# Redesigning a minibinder for WbuC

The target is a bacterial cupin fold metalloprotein, a WbuC cupin domain-containing protein.

Target sequence: MEINDKLLDELQQKAQASERRRAAMDLRNDANEQSQRMLNALEPGTVVPIHRHPTTAETCLLLRGRLDEIFYDDNGNEIARHHFNTANGVYGLQIPAGQWHTIEVFEPSVILEVKAGSYEPSHPEDIK

Starting binder sequence: GAEEQARIDKKAKESLSPESFAAYEKARAKGESAENLASMSPVDLLEVFGEIPKELYDFLMKNQ

Folding the sequences together gives this model.
């Protein structure tokens, strides 16, 4: 399966039709894979809750669009903001394990998200 | 549509443990289609369901 413009266009159409204004696609080859990878199509107006991954770092790469990746402290204060824009040569970010983060979407965007290990349930204390 | 939804619902009943199927049915009862559930990220699913079993996550992703 190629990750090409047709695939990304179709995922963005799903995001546009979604009440959440976003749509994800799991890229694992099977459920036992020790690498989690997904595409996430994100439309302006989507609201992703501030969340963290306590034990796993994440690599996030921008394939299309323009968005900010925003870091917060434990009290909900913004402590960093990273402007993703391929036109400016900013293609992605490493997000440390335990780092509270979310996004703000300015143009229809697609990101690739990568984390180590198999999927394990997240807990309600990991969403603000 | 409706035909694909019924096919996925039947597959969920046949292949999920009772606990995972109960969680799936609860989301369906709230109006979430299987297609919408399959396009949710782990953060989305946590927000909607709270914690979800790995078995249910893997089922949803397999049927995307």
């Amino acid at each position: 399966m190629e990750i090409n413009d047709k695939l990304l266009d179709e995922l963005q159409q799903k995001a546009q039709a979604s009440e959440r204004r976003r749509a994800a696609m799991d890229l694992r080859n099977d459920a036992n894979e020790q690498s989690q990878r997904m595409l996430n199509a994100l439309e302006p107006g989507t609201v992703v809750p501030i969340h963290r991954h306590p034990t796993t770092a994440e690599t996030c790469l921008l394939l299309r669009g323009r968005l900010d990746e925003i870091f917060y402290d434990d009290n909900g204060n913004e402590i960093a903001r990273h402007h993703f824009n391929t036109a400016n040569g900013v293609y992605g970010l490493q997000i440390p394990a335990g780092q509270w983060h979310t996004i703000e979407v300015f143009e229809p965007s697609v990101i690739l998200e990568v984390k180590a290990g198999s999927y394990e349930p997240s807990h309600p204390e990991d969403i603000k | 549509g409706a035909e694909e939804q019924a096919r996925i619902d039947k597959k969920a009943k046949e292949s999920l443990s009772p606990e995972s199927f109960a969680a799936y049915e609860k989301a369906r009862a709230k109006g979430e289609s299987a297609e919408n559930l399959a396009s949710m990220s782990p953060v989305d699913l946590l927000e909607v369901f709270g914690e979800i079993p790995k078995e249910l996550y893997d089922f949803l992703m397999k049927n995307q």

All structures and outcomes here come from computed predictions of the interface, not from measurements.

## D44→S, L46→Y and E51→D

The binder's D44 forms a salt bridge with target R22, L46 rests against target S122, H123 and I127, and E51 hydrogen-bonds to target H123. Replacing all three is predicted to diminish binding sharply.

S44 keeps only a hydrogen bond to R22, and the shorter D51 loses H123. Binder S39 also loses its backbone hydrogen bond to target A24, so the damage probably spreads beyond the replaced sites.

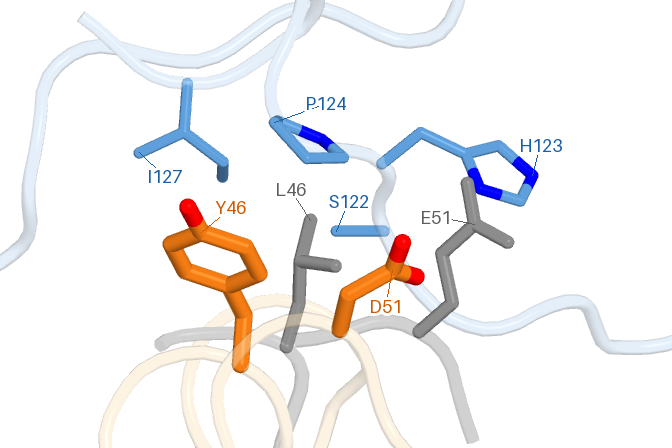
L46→Y and E51→D near target S122, H123, P124 and I127, with old side chains gray, new ones orange and target residues blue. Throughout, dashed lines are the polar contacts of just the one model drawn; only those that persist from model to model count as bonds in the text.

## S41→E and V43→A

In the starting design, S41 touches target M38, and V43 meets target P49 and H51. This variant greatly diminishes predicted binding.

No reliable binding arrangement emerges. A charge beside methionine may be unwelcome, or alanine may leave a gap.

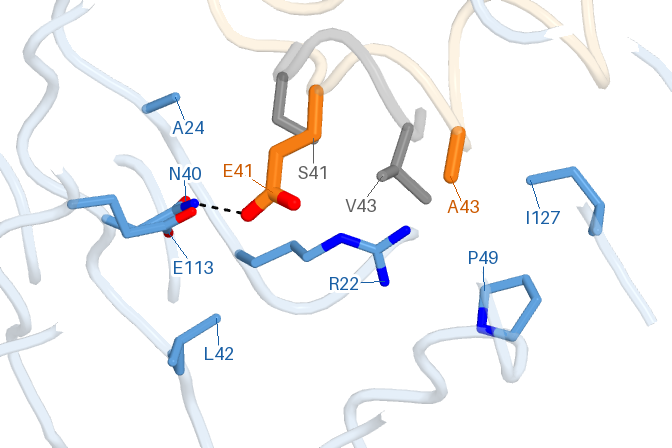
S41→E and V43→A among target residues including A24, N40, P49 and E113.

## E35→Y and K54→M

Binder E35 grazes target K14, while K54 touches target Y119, hydrogen-bonds to the backbone of A31 and lies near the similarly charged R28. The pair is predicted to diminish binding.

Y35 makes no lasting contact, and M54 keeps only Y119. Removing the repulsion apparently fails to offset the losses, which include binder E47's salt bridge to target R22.

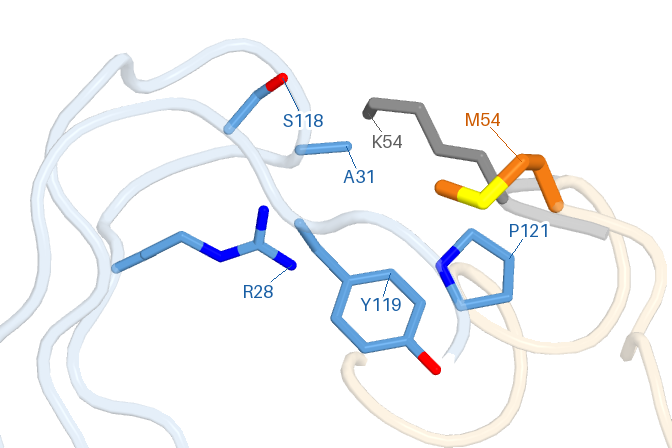
K54→M beside target R28, A31 and Y119.

## Y57→W and D58→P

On the binder's fifth helix, Y57 lies against target R28 and Y119, and D58 pairs with R28's charge. Predicted binding is heavily diminished.

The variant cannot be placed with confidence. Proline removes the charge and tends to disrupt helices, though bulky tryptophan could also be responsible.

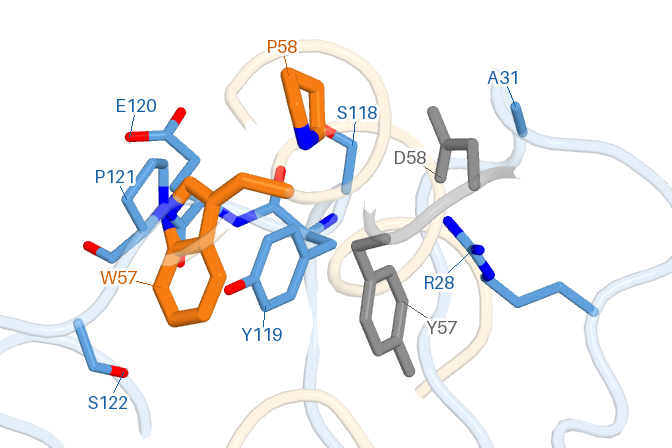
Y57→W and D58→P, overlaid on the earlier design's pose, near target R28, A31 and Y119.

## V48→F and M61→L

Binder V48 brushes target R20, and M61 sits against target D26. These replacements are expected to diminish binding.

F48 still hardly reaches R20, while L61 adds target R28 and D30. Binder E51 loses its packing against target H123, but the contacts offer no clear explanation.

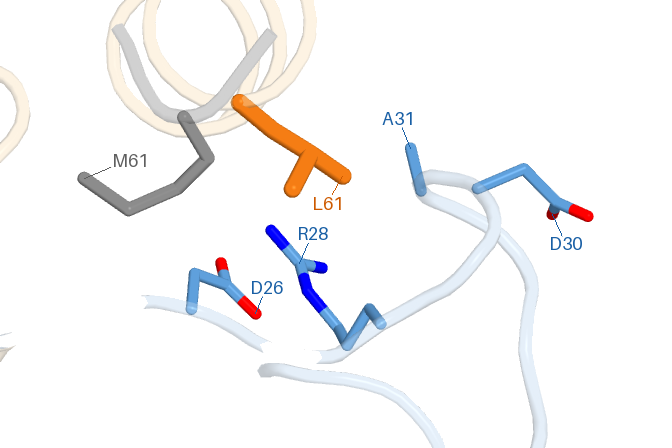
M61→L with target D26, R28, D30 and A31.

## S41→T and Y57→F

S41, in a binder loop, contacts target M38, while Y57 spans target R28 and Y119. Together the replacements are predicted to boost binding, making this the best design so far.

T41 lightly touches target A24, M38 and N40. F57 lies along target Y119, E120 and P121, and binder K54 gains a salt bridge to E120. A closer fit to this target loop may explain the gain, though neither replacement can be credited alone.

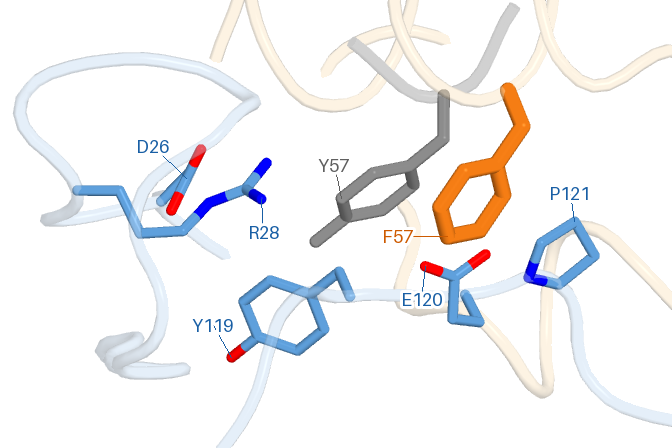
Y57→F near target R28, Y119, E120 and P121.

## E32→Y, L46→F and F57→Y

In the updated binder, E32 forms a salt bridge with target R20, L46 covers target S122, H123, P124 and I127, and F57 lines target Y119 through P121. The combination diminishes modelled binding.

F46 keeps the same partners, Y57 returns to target R28 and Y119, and Y32 only skims R20. Losing the salt bridges from binder E32 and K54 is a plausible cause.

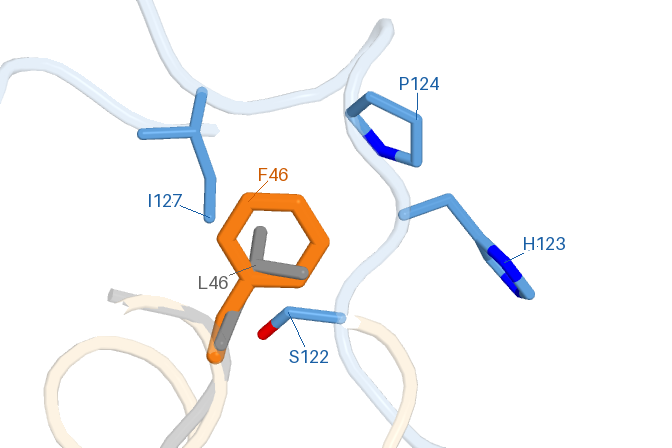
L46→F against target S122, H123, P124 and I127.

## E47→S, V48→F and K54→E

Binder E47 and K54 form salt bridges with target R20 and E120, respectively, and V48 just reaches R20. Binding is predicted to diminish steeply.

S47 grazes target I127, while F48 and E54 find no steady partner. Both bridges disappear, and E54 may be repelled by E120. A new bridge from binder D44 to R20 seems insufficient compensation.

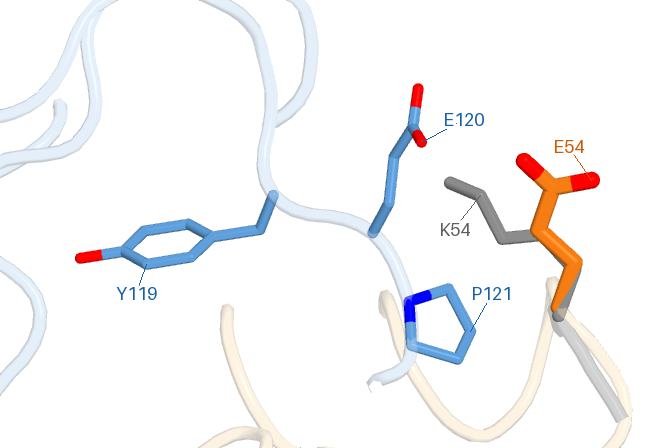
K54→E beside target Y119, E120 and P121.

## N36→R, E47→L and E51→Y

Binder N36 and E51 make glancing contact with target S18 and P124, respectively, while E47 pairs with target R20. The result is severely diminished predicted binding.

The modelled complex is too uncertain to yield contacts. Removing two acids and adding an arginine may suit the target's positive R20 and R22 poorly.

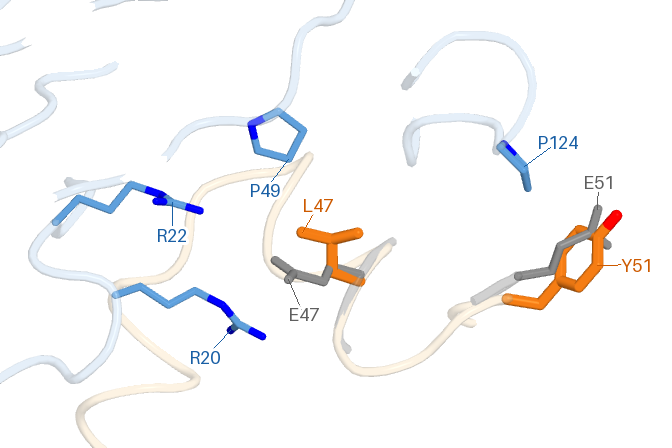
E47→L and E51→Y with target R20, R22, P49 and P124.

## T41→Y and P42→A

Binder T41 sits lightly by target A24, M38 and N40, and P42 begins the binder's fourth helix against target Y119. This pair is expected to diminish binding greatly.

No dependable pose results. Tyrosine may be too large for the site, and losing proline may loosen the start of the helix.

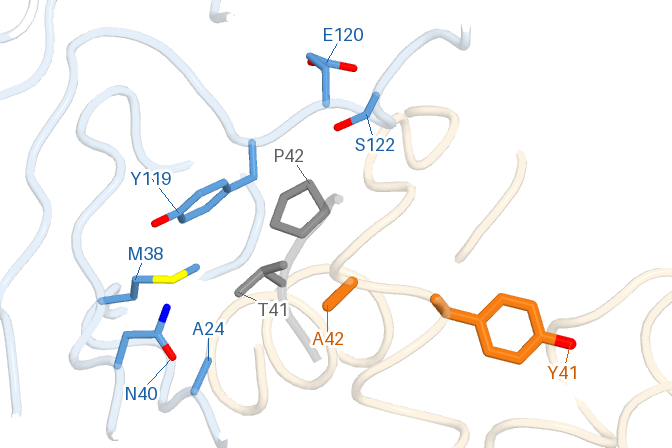
T41→Y and P42→A, overlaid on the earlier design's pose, near target A24, M38, N40 and Y119.

## V48→I and F57→R

Binder V48 skims target R20, and F57 rests on target Y119, E120 and P121. Predicted binding diminishes by a wide margin.

I48 meets R20 more fully. R57 keeps Y119 and forms a salt bridge with target D26, but approaches the target's positive R28. That repulsion, plus the loss of binder K54's bridge to E120, probably outweighs the gains.

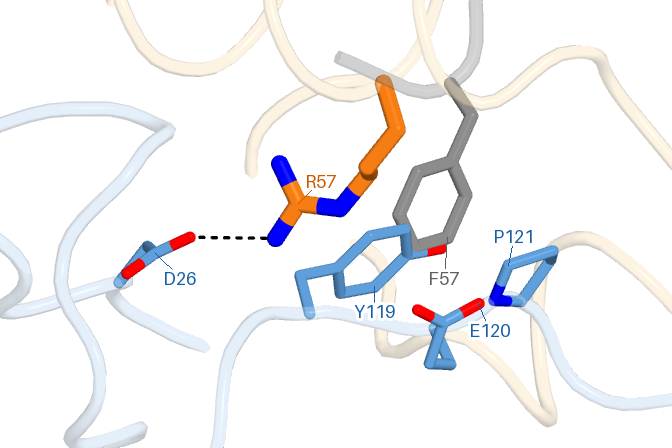
F57→R with target D26, Y119, E120 and P121.

## D44→L, L46→A and F57→Y

Binder D44 pairs with target R22, while L46 and F57 lie along the target loop from Y119 to I127. The three replacements drastically diminish computed binding.

The binder's placement becomes uncertain. Leucine cannot make the salt bridge and alanine offers little surface, so both are reasonable suspects.

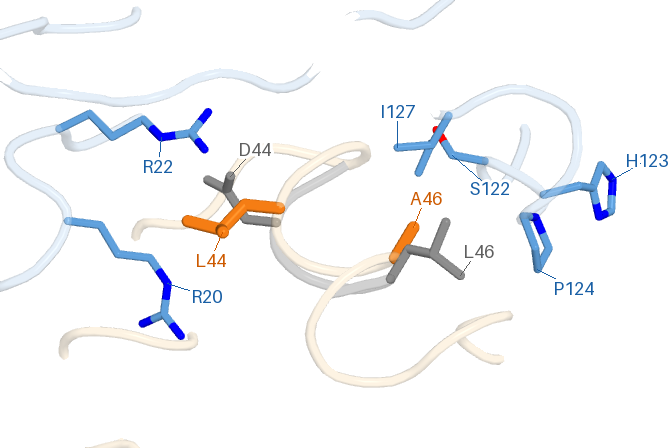
D44→L and L46→A near target R20, R22, H123 and I127.

## V43→I, I52→V and F57→Y

Binder V43 touches target P49, H51 and I127, I52 meets target P121, and F57 covers target Y119 through P121. A boost in binding is predicted, and this variant becomes the best design so far.

I43 keeps valine's partners and may fill the space between them better. V52's backbone hydrogen-bonds to Y119, and Y57 contacts target R28 and Y119. Binder E51 and K54 regain hydrogen bonds to target H123 and A31, perhaps offsetting K54's lost bridge to E120. The individual contributions remain unresolved.

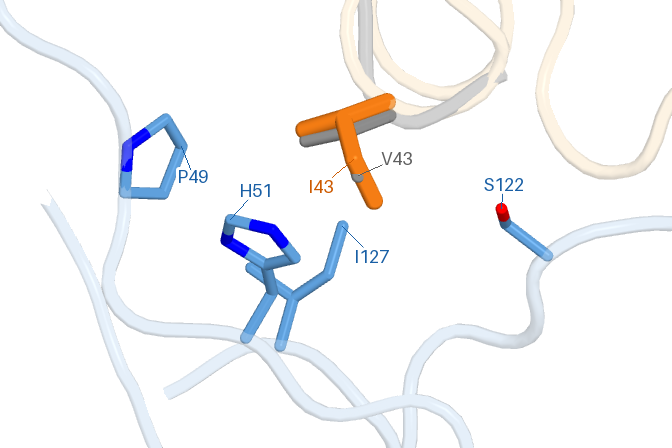
V43→I among target P49, H51, S122 and I127.

## L46→G and E47→A

Binder L46 still covers target S122, H123, P124 and I127, and E47 bridges to target R20. Trimming both is predicted to diminish binding.

Neither new residue holds a contact. The lost packing and charge pairing likely matter, and glycine may also weaken the helix.

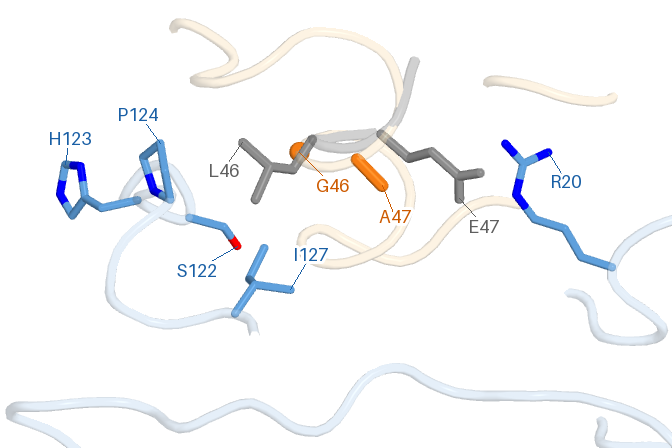
L46→G and E47→A with target R20, S122, H123, P124 and I127.

## L46→E and E51→P

Binder L46 lies against the same target loop, where E51 touches P121 and hydrogen-bonds to H123. Predicted binding is essentially unchanged, so the variant is not carried forward.

E46 retains target S122, P124 and I127, while P51 rests on H123 and P124. This packing may make up for the missing hydrogen bond.

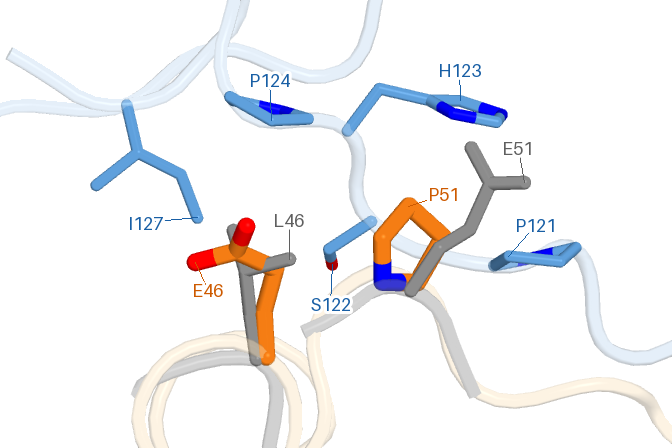
L46→E and E51→P beside target P121, S122, H123, P124 and I127.

## A34→P and L46→F

Binder A34 has no regular target partner, whereas L46 touches target S122, H123, P124 and I127. The pair boosts predicted binding, and both replacements are kept.

F46 meets the same residues, and binder E51 gains packing against P124. The ring may cover the loop better, or P34, which stays off the target, may shape the binder's third helix. F46 also appeared in a variant with diminished predicted binding, so its own contribution is uncertain.

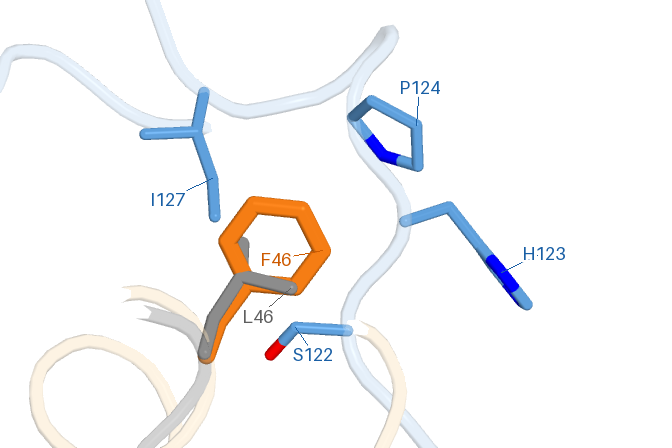
L46→F with target S122, H123, P124 and I127.

## What this target wants from a binder

The overall best design carries A34→P, S41→T, V43→I, L46→F and I52→V, which together are predicted to boost binding greatly over the start.

Final binder sequence: GAEEQARIDKKAKESLSPESFAAYEKARAKGESPENLASMTPIDLFEVFGEVPKELYDFLMKNQ

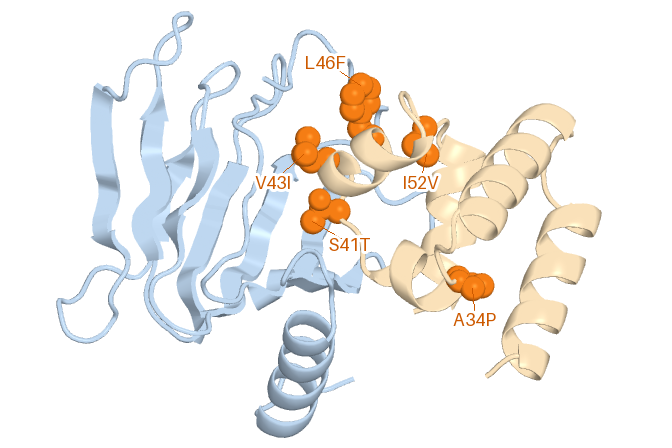
The whole final complex, with the target pale blue, the binder pale orange and side chains that differ from the start as orange spheres.

The predictions favor nonpolar packing from the binder's fourth helix: P42 on target M38 and Y119, I43 on target P49, H51 and I127, and a substantial side chain at 46 against the target loop around P124. They also favor a small residue at binder position 41 and tyrosine or phenylalanine at 57, against target Y119.

Around this core, the binder's acidic D44, E47 and D58 pair with target R22, R20 and R28, respectively. The backbones of binder S39 and V52 hydrogen-bond to target A24 and Y119, and binder K54 bonds to the backbone of target A31.

Because every variant combines replacements, the warnings are inferences. The predictions argue against removing those acids or K54, shrinking binder position 43 or 46, placing bulk or charge at 41, and introducing arginine at 57 or proline at 58.